Mutating a nanobody against an Agrobacterium multi-ubiquitin domain protein

The target was a multi-ubiquitin domain-containing protein from Agrobacterium, or possibly one domain of it.

Target sequence: MEIIDVNRNGQSPDGETYDQVAAPYPVEMGYMVNVAVKLRYPNGKLRNGNKVMITPKGMEFFQREMPLSIRNTTGGAQ

Starting nanobody, numbered sequentially rather than by an antibody scheme: QVQLQESGGGLVQPGGSLRLSCAASGTGVSLYGMGWYRQAPGKERELVASIFGGDGRFYAESVEGRFTISRDNVKNTLYLQMNSLKPEDTAMYYCRDVFTGSWGQGTQVTVSS

The predicted pose of the binder on its target:
Amino acid sequence: MEIIDVNRNGQSPDGETYDQVAAPYPVEMGYMVNVAVKLRYPNGKLRNGNKVMITPKGMEFFQREMPLSIRNTTGGAQ
Amino acid sequence: QVQLQESGGGLVQPGGSLRLSCAASGTGVSLYGMGWYRQAPGKERELVASIFGGDGRFYAESVEGRFTISRDNVKNTLYLQMNSLKPEDTAMYYCRDVFTGSWGQGTQVTVSS
């Protein structure tokens, strides 16, 4: 099980809180999955959290419906 | 049902900044699959920024480095911070939830001297 370090507000460095689940529809359609994680607070306390991950099917759907800039992340590939 | 309400548009001079908000409510909302679109008069609606998954943020080349998409899961609100605005950014701006296909009503952004 993945352990994610968070600040006192429960935020990772990317700003995500890992405290919400994906809405039912994206999960039912197979676009997203909920993955259990542990959140490690500065005092060493561990709490249960949730990571919303996009499936390969979800990624294909996203790229079709919102075709932006995936090639803009690095390297300059189009 | 999903309800999206944009706000924060207005008239601003070139080089100025605006922050748009998209308040989301209802069942089926997913802040993990949202985007901002814009439509200028006589043009097709175009996607300018999107957010998907935990940390995926993507931008049209025309706004890269000037616009920042973000979300607040507590307030159930999507934001678009627009800096260094140009007259070409003048448009009606819409948020969209890609999973439900829902659109907001739009908020007008006008960049004019």

All structures and effects described here are a structural model's predictions and have not been checked by experiment.

The first trial put Y32D into CDR1, and predicted binding was about the same as for the reference, meaning the best design so far (here the starting one). The tyrosine had rested against target M32 and V52, and the shorter aspartate reached only M32. Elsewhere, binder E64 gained a salt bridge with target R71. The ring seemed dispensable, although that new pairing may have hidden a cost.

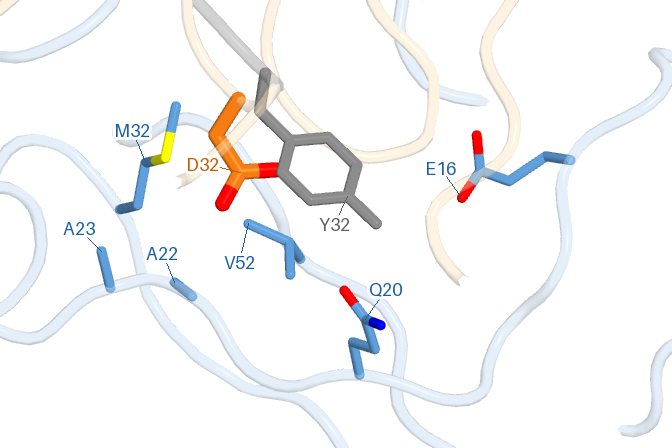
Y32D near target M32 and V52, with the old side chain in gray, the new one in orange and target residues in blue. Each close-up shows one of several predicted models, with close polar atoms joined by dashes; the discussion ignores those that don't recur across predictions.

With F52Y in CDR2, the binder was predicted to match the reference. Both rings lay against target I54, M59 and F62, a hydrophobic patch where the added hydroxyl found no hydrogen-bonding partner.

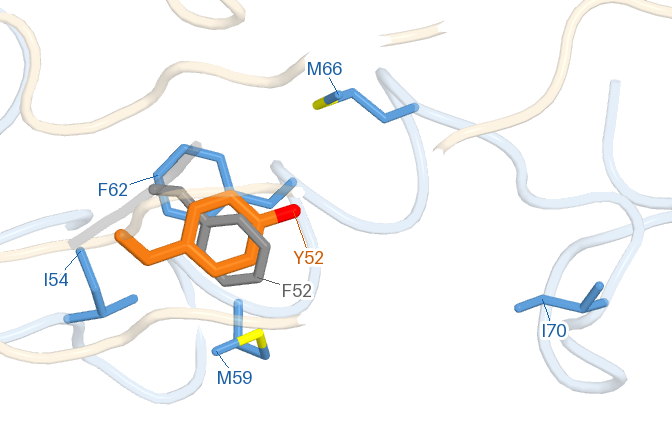
F52Y with target I54, M59 and F62.

Computed binding strength for the F58N variant, also in CDR2, was higher than for the reference. The phenylalanine had leaned on target L68 and I70, whereas the asparagine made no lasting contact. The nanobody repositioned, and its framework Y37 met target M66 and I70 and hydrogen-bonded to the backbone of P67, while binder R96 lost its salt bridge to target E65. Removing the ring may have allowed a better overall fit. F58N became the reference.

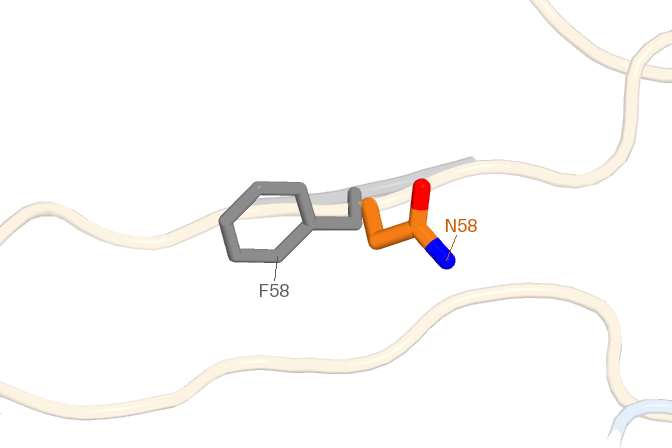
F58N, with the old binder overlaid on the new pose and no target residue near enough to draw.

The modelled grip of the G54S variant tightened. This CDR2 glycine already shared a backbone hydrogen bond with target V52. Serine kept it, bonded to the same backbone through its hydroxyl, and nestled against target E16, Y18, K51 and V52. A small polar group apparently suited this spot. The R96 salt bridge returned, though framework Y37, E44 and R45 lost hydrogen bonds to target P67, S69 and I70. G54S joined F58N in the reference.

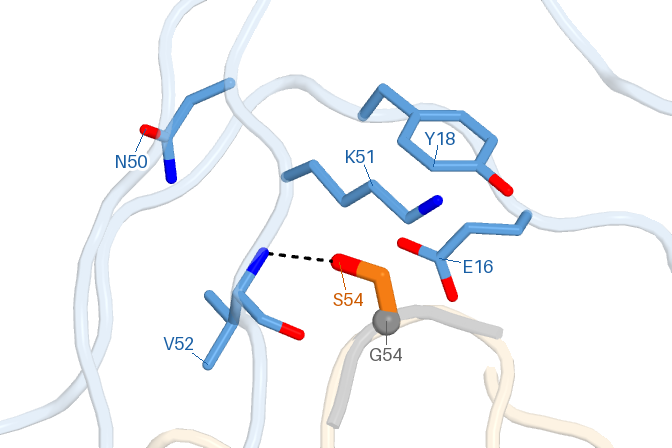
G54S among target E16, Y18, K51 and V52.

Next door, the G53S variant showed unchanged binding in the model. Glycine had only grazed target M32 and V52, while serine reached target M53. Binder Y32 and R71 gained polar contacts, but binder S54 stopped resting against target V52, and the changes may have cancelled out.

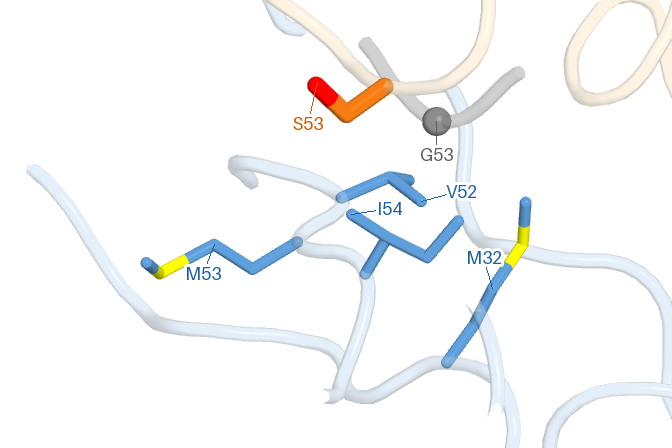
G53S beside target M32, V52 and M53.

Y32I/I51L produced what was probably weaker predicted binding. Isoleucine at binder position 32 kept target M32 but traded V52 for Q20 and A22. In CDR2, I51 had brushed target F62, and leucine made no stable contact. The R96 salt bridge also disappeared. Neither mutation was tried alone, so any cost could have come from either.

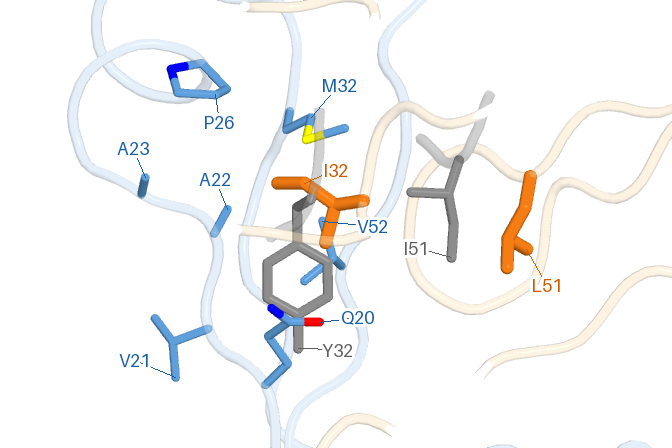
Y32I/I51L with target Q20, A22, M32 and V52.

With M34D in CDR1, predicted binding was far weaker than for the reference. The methionine had made only slight contact with target M66, yet the variant could not be placed reliably on the target. This side chain usually points into a nanobody's core, so burying a charge there may have disturbed the fold that supports the loops.

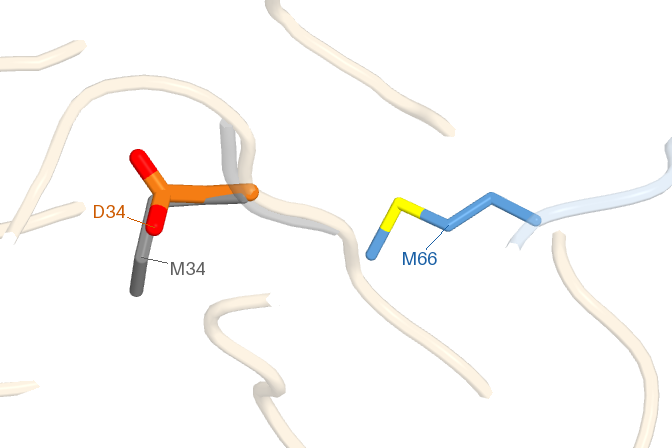
M34D near target M66, with the variant overlaid on the earlier design's pose.

With G35F at the end of CDR1, the binder was expected to perform like the reference. Glycine had scarcely reached target M66, while the new ring sat against both F62 and M66. The framework hydrogen bonds from Y37, E44 and R45 returned, but binder V98 lost M66. The ring may partly have replaced a neighbor's contact instead of adding to it.

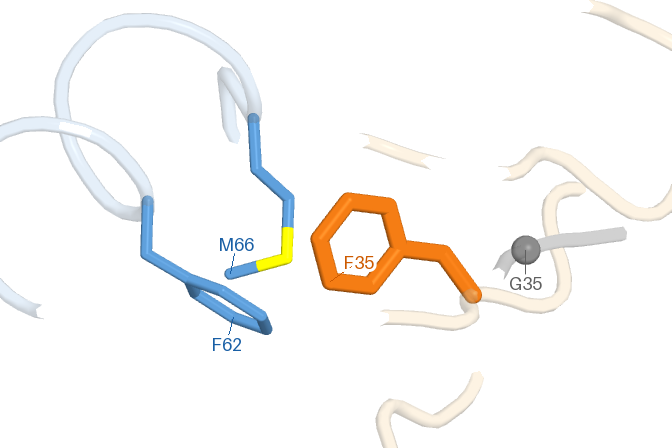
G35F against target F62 and M66.

Predicted binding strength for Y32F/D55V was level with the reference. Phenylalanine kept the tyrosine's contacts with target M32 and V52 and added Q20 and A22. In CDR2, valine gave up the aspartate's salt bridge to target K51 and only skimmed Y18 and K51, while binder N73 gained a hydrogen bond to target T17. Either the bridge mattered little or the new contacts made up for it.

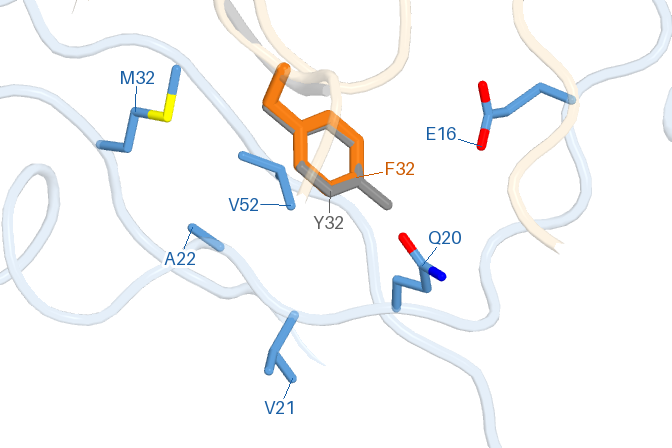
Y32F with target Q20, A22, M32 and V52.

The computed grip of the G53S/R57F variant loosened. Serine again reached target M53. In CDR2, R57 had hovered at the edge of target D14 and E16, and phenylalanine settled against D14. Since G53S alone was neutral, the likelier cause was R57F, alone or in combination. It put a greasy ring where a positive charge had complemented acidic residues.

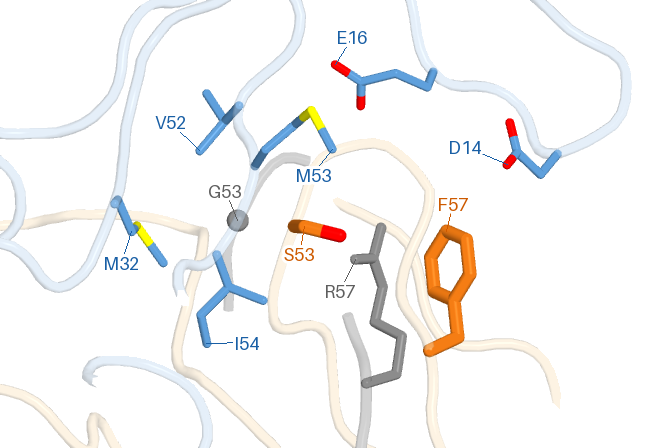
G53S/R57F with target D14, E16, V52 and M53.

The G28P/S54Y variant showed far poorer predicted binding. Proline gave CDR1 a contact with target P24 that glycine had lacked. Tyrosine at binder position 54 kept the serine's neighbors but lost its hydrogen bonds to the backbone of target V52, and binder D55 lost its salt bridge to target K51. The bulky ring was a plausible cause, though proline's stiffening of CDR1 could also have contributed.

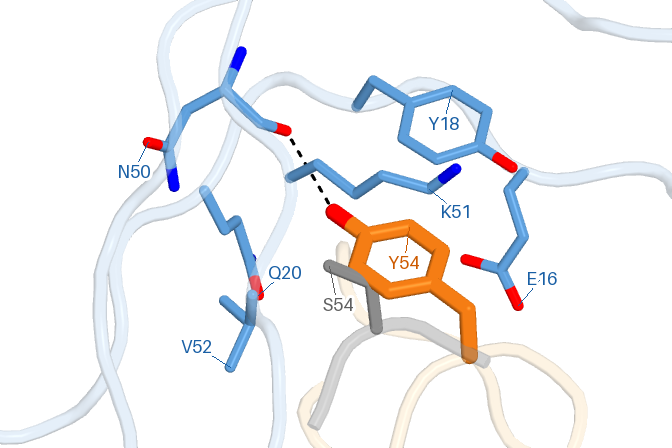
S54Y among target E16, Y18, K51 and V52.

S54R on its own produced much weaker binding in the model. Arginine formed a salt bridge with target E16 and a hydrogen bond with Y18, but gave up the serine's hold on K51 and V52. The nanobody moved, separating binder D55 from target K51 and binder F99 from target Y25. A favorable charge pair apparently could not replace a close fit against the target backbone.

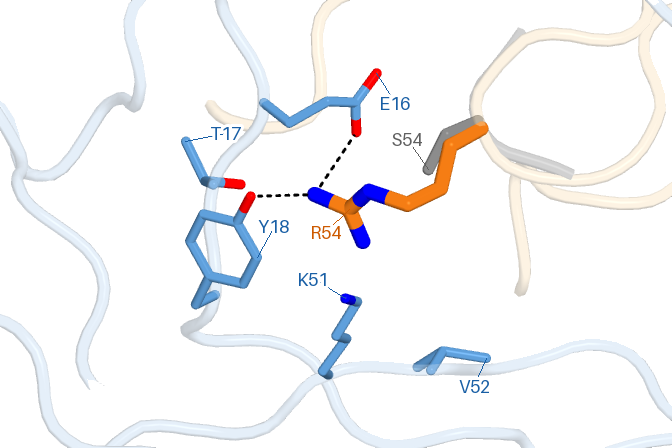
S54R near target E16, Y18, K51 and V52, with the old binder overlaid on the new pose.

With Y32R/F52L, predicted binding was weaker than for the reference. Arginine kept target V52 and hydrogen-bonded to Q20, but lost M32. Leucine touched the same target I54, M59 and F62 as the phenylalanine had, perhaps less fully. The framework hydrogen bonds reappeared without rescuing the variant, and the contacts did not single out either mutation.

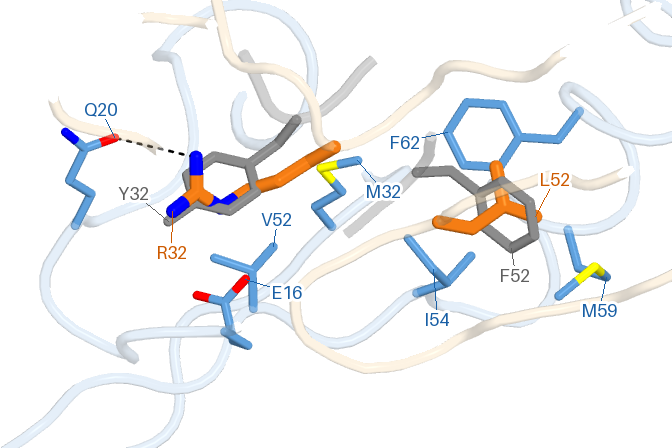
Y32R/F52L with target Q20, M32, V52, I54, M59 and F62.

With V98I in CDR3, the binder was predicted to equal the reference. Both side chains lay against F61, F62, E65 and M66, in and just after a target helix. The framework hydrogen bonds formed again, while binder L47 lost M66. The extra carbon reached no new partner.

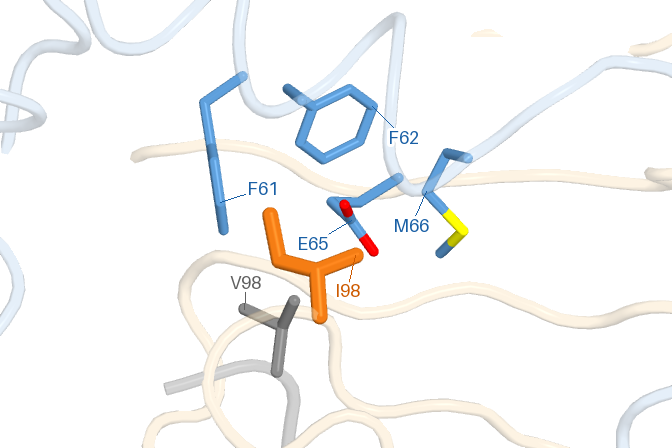
V98I against target F61, F62, E65 and M66.

Binding strength for the V98Q variant also seemed level with the reference in the model. Glutamine kept target F62 and M66 but lost F61 and E65, and binder S54 and F99 each gave up some packing. Even on this largely hydrophobic surface, the position appeared to tolerate an uncharged polar side chain.

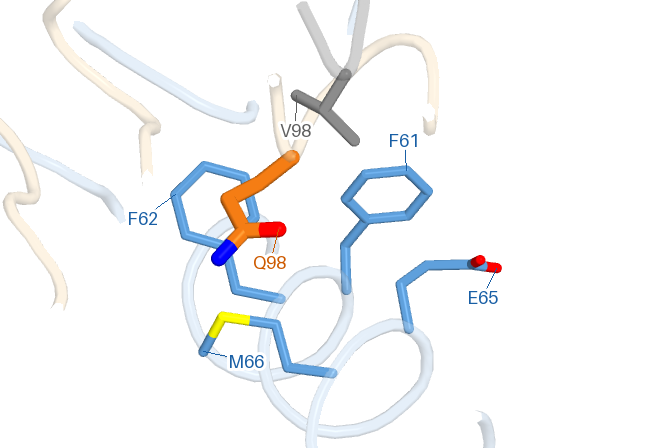
V98Q with target F61, F62, E65 and M66.

The predicted grip of the I51T/G53H variant loosened greatly. Threonine, like isoleucine, only brushed target F62, and histidine made just glancing contact with target V52 and I54. The nanobody shifted, and binder S54 lost target Y18 and K51 along with its backbone-to-backbone bond to V52. New packing on target I54 and M66 did not compensate. Histidine may have crowded the CDR2 turn, or threonine may have weakened its support.

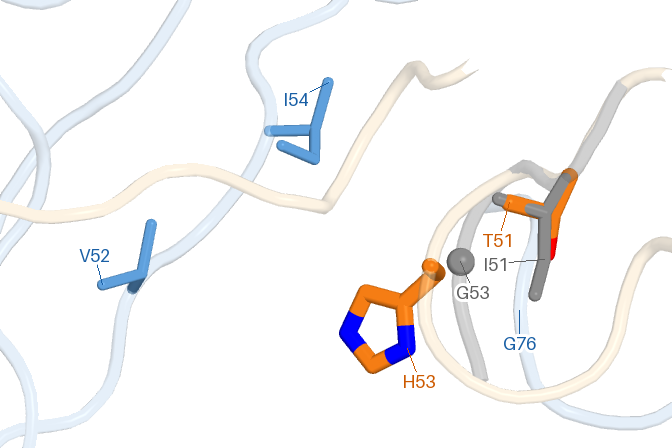
I51T/G53H near target V52 and I54, with the old binder overlaid on the new pose.

The S50K/F52R variant showed unchanged predicted binding. In CDR2, serine had sat at the fringe of target F62 and M66, and lysine lay firmly against M66. Arginine kept the phenylalanine's contacts with target I54, M59 and F62. Both side chains have long nonpolar stems, which may have covered this patch while their charged tips stayed in water.

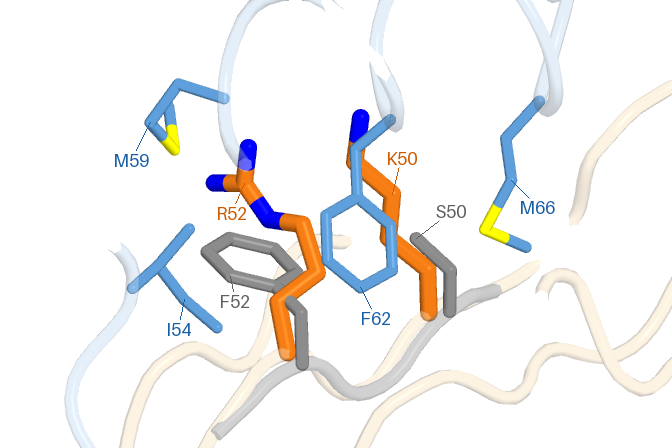
S50K/F52R with target I54, M59, F62 and M66.

I51V/F99L produced tighter predicted binding. Valine lost the isoleucine's faint contact with target F62. In CDR3, F99 had spread across target Y25, P26, Y31, M32 and F61, whereas leucine touched P26 and F62. The framework hydrogen bonds returned, but they had also appeared in neutral and weaker variants, so the contacts did not fully explain the gain. The smaller side chains may have let the nanobody seat better, though neither could be credited alone. Both were kept.

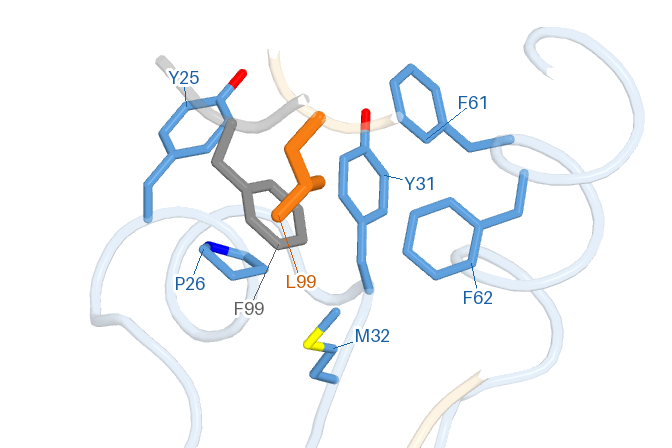
F99L among target Y25, P26, Y31, M32, F61 and F62.

The best design overall carried I51V/G54S/F58N/F99L. It was predicted to bind far better than the starting nanobody, with moderate confidence in the modelled interface.

Final sequence: QVQLQESGGGLVQPGGSLRLSCAASGTGVSLYGMGWYRQAPGKERELVASVFGSDGRNYAESVEGRFTISRDNVKNTLYLQMNSLKPEDTAMYYCRDVLTGSWGQGTQVTVSS

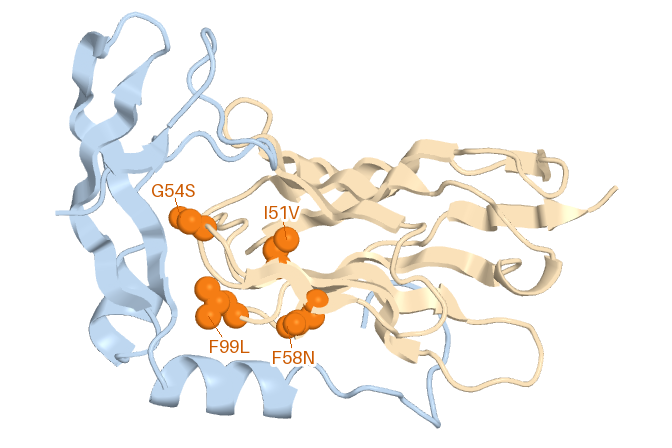
The final complex, with the target in pale blue, the binder in pale orange and side chains that differ from the start as orange spheres.

For this target, the predictions favor a small hydrogen-bonding residue at binder position 54, where serine gripped the backbone of target V52. Around it, they favor complementary charges, with binder R57 and R71 facing target E16 and, less essentially, binder D55 facing target K51.

The target's hydrophobic surface around P26, M59, F61, F62 and M66 was covered by binder F52, V98 and L99. These positions seem to suit side chains with some nonpolar surface, though 52 and 98 accepted polar alternatives and extra bulk brought no gain. The framework mattered too, with binder Y37, E44, R45 and L47 lining the target loop from M66 to R71. Asparagine was preferred to phenylalanine at nearby position 58, and valine at 51 worked alongside L99.

The predictions argue most clearly against aspartate at binder position 34 and arginine at 54. From paired mutations, they also caution against tyrosine at 54, histidine at 53 and phenylalanine at 57. Added contacts were worth little when they came at the expense of CDR2's hold on the target backbone.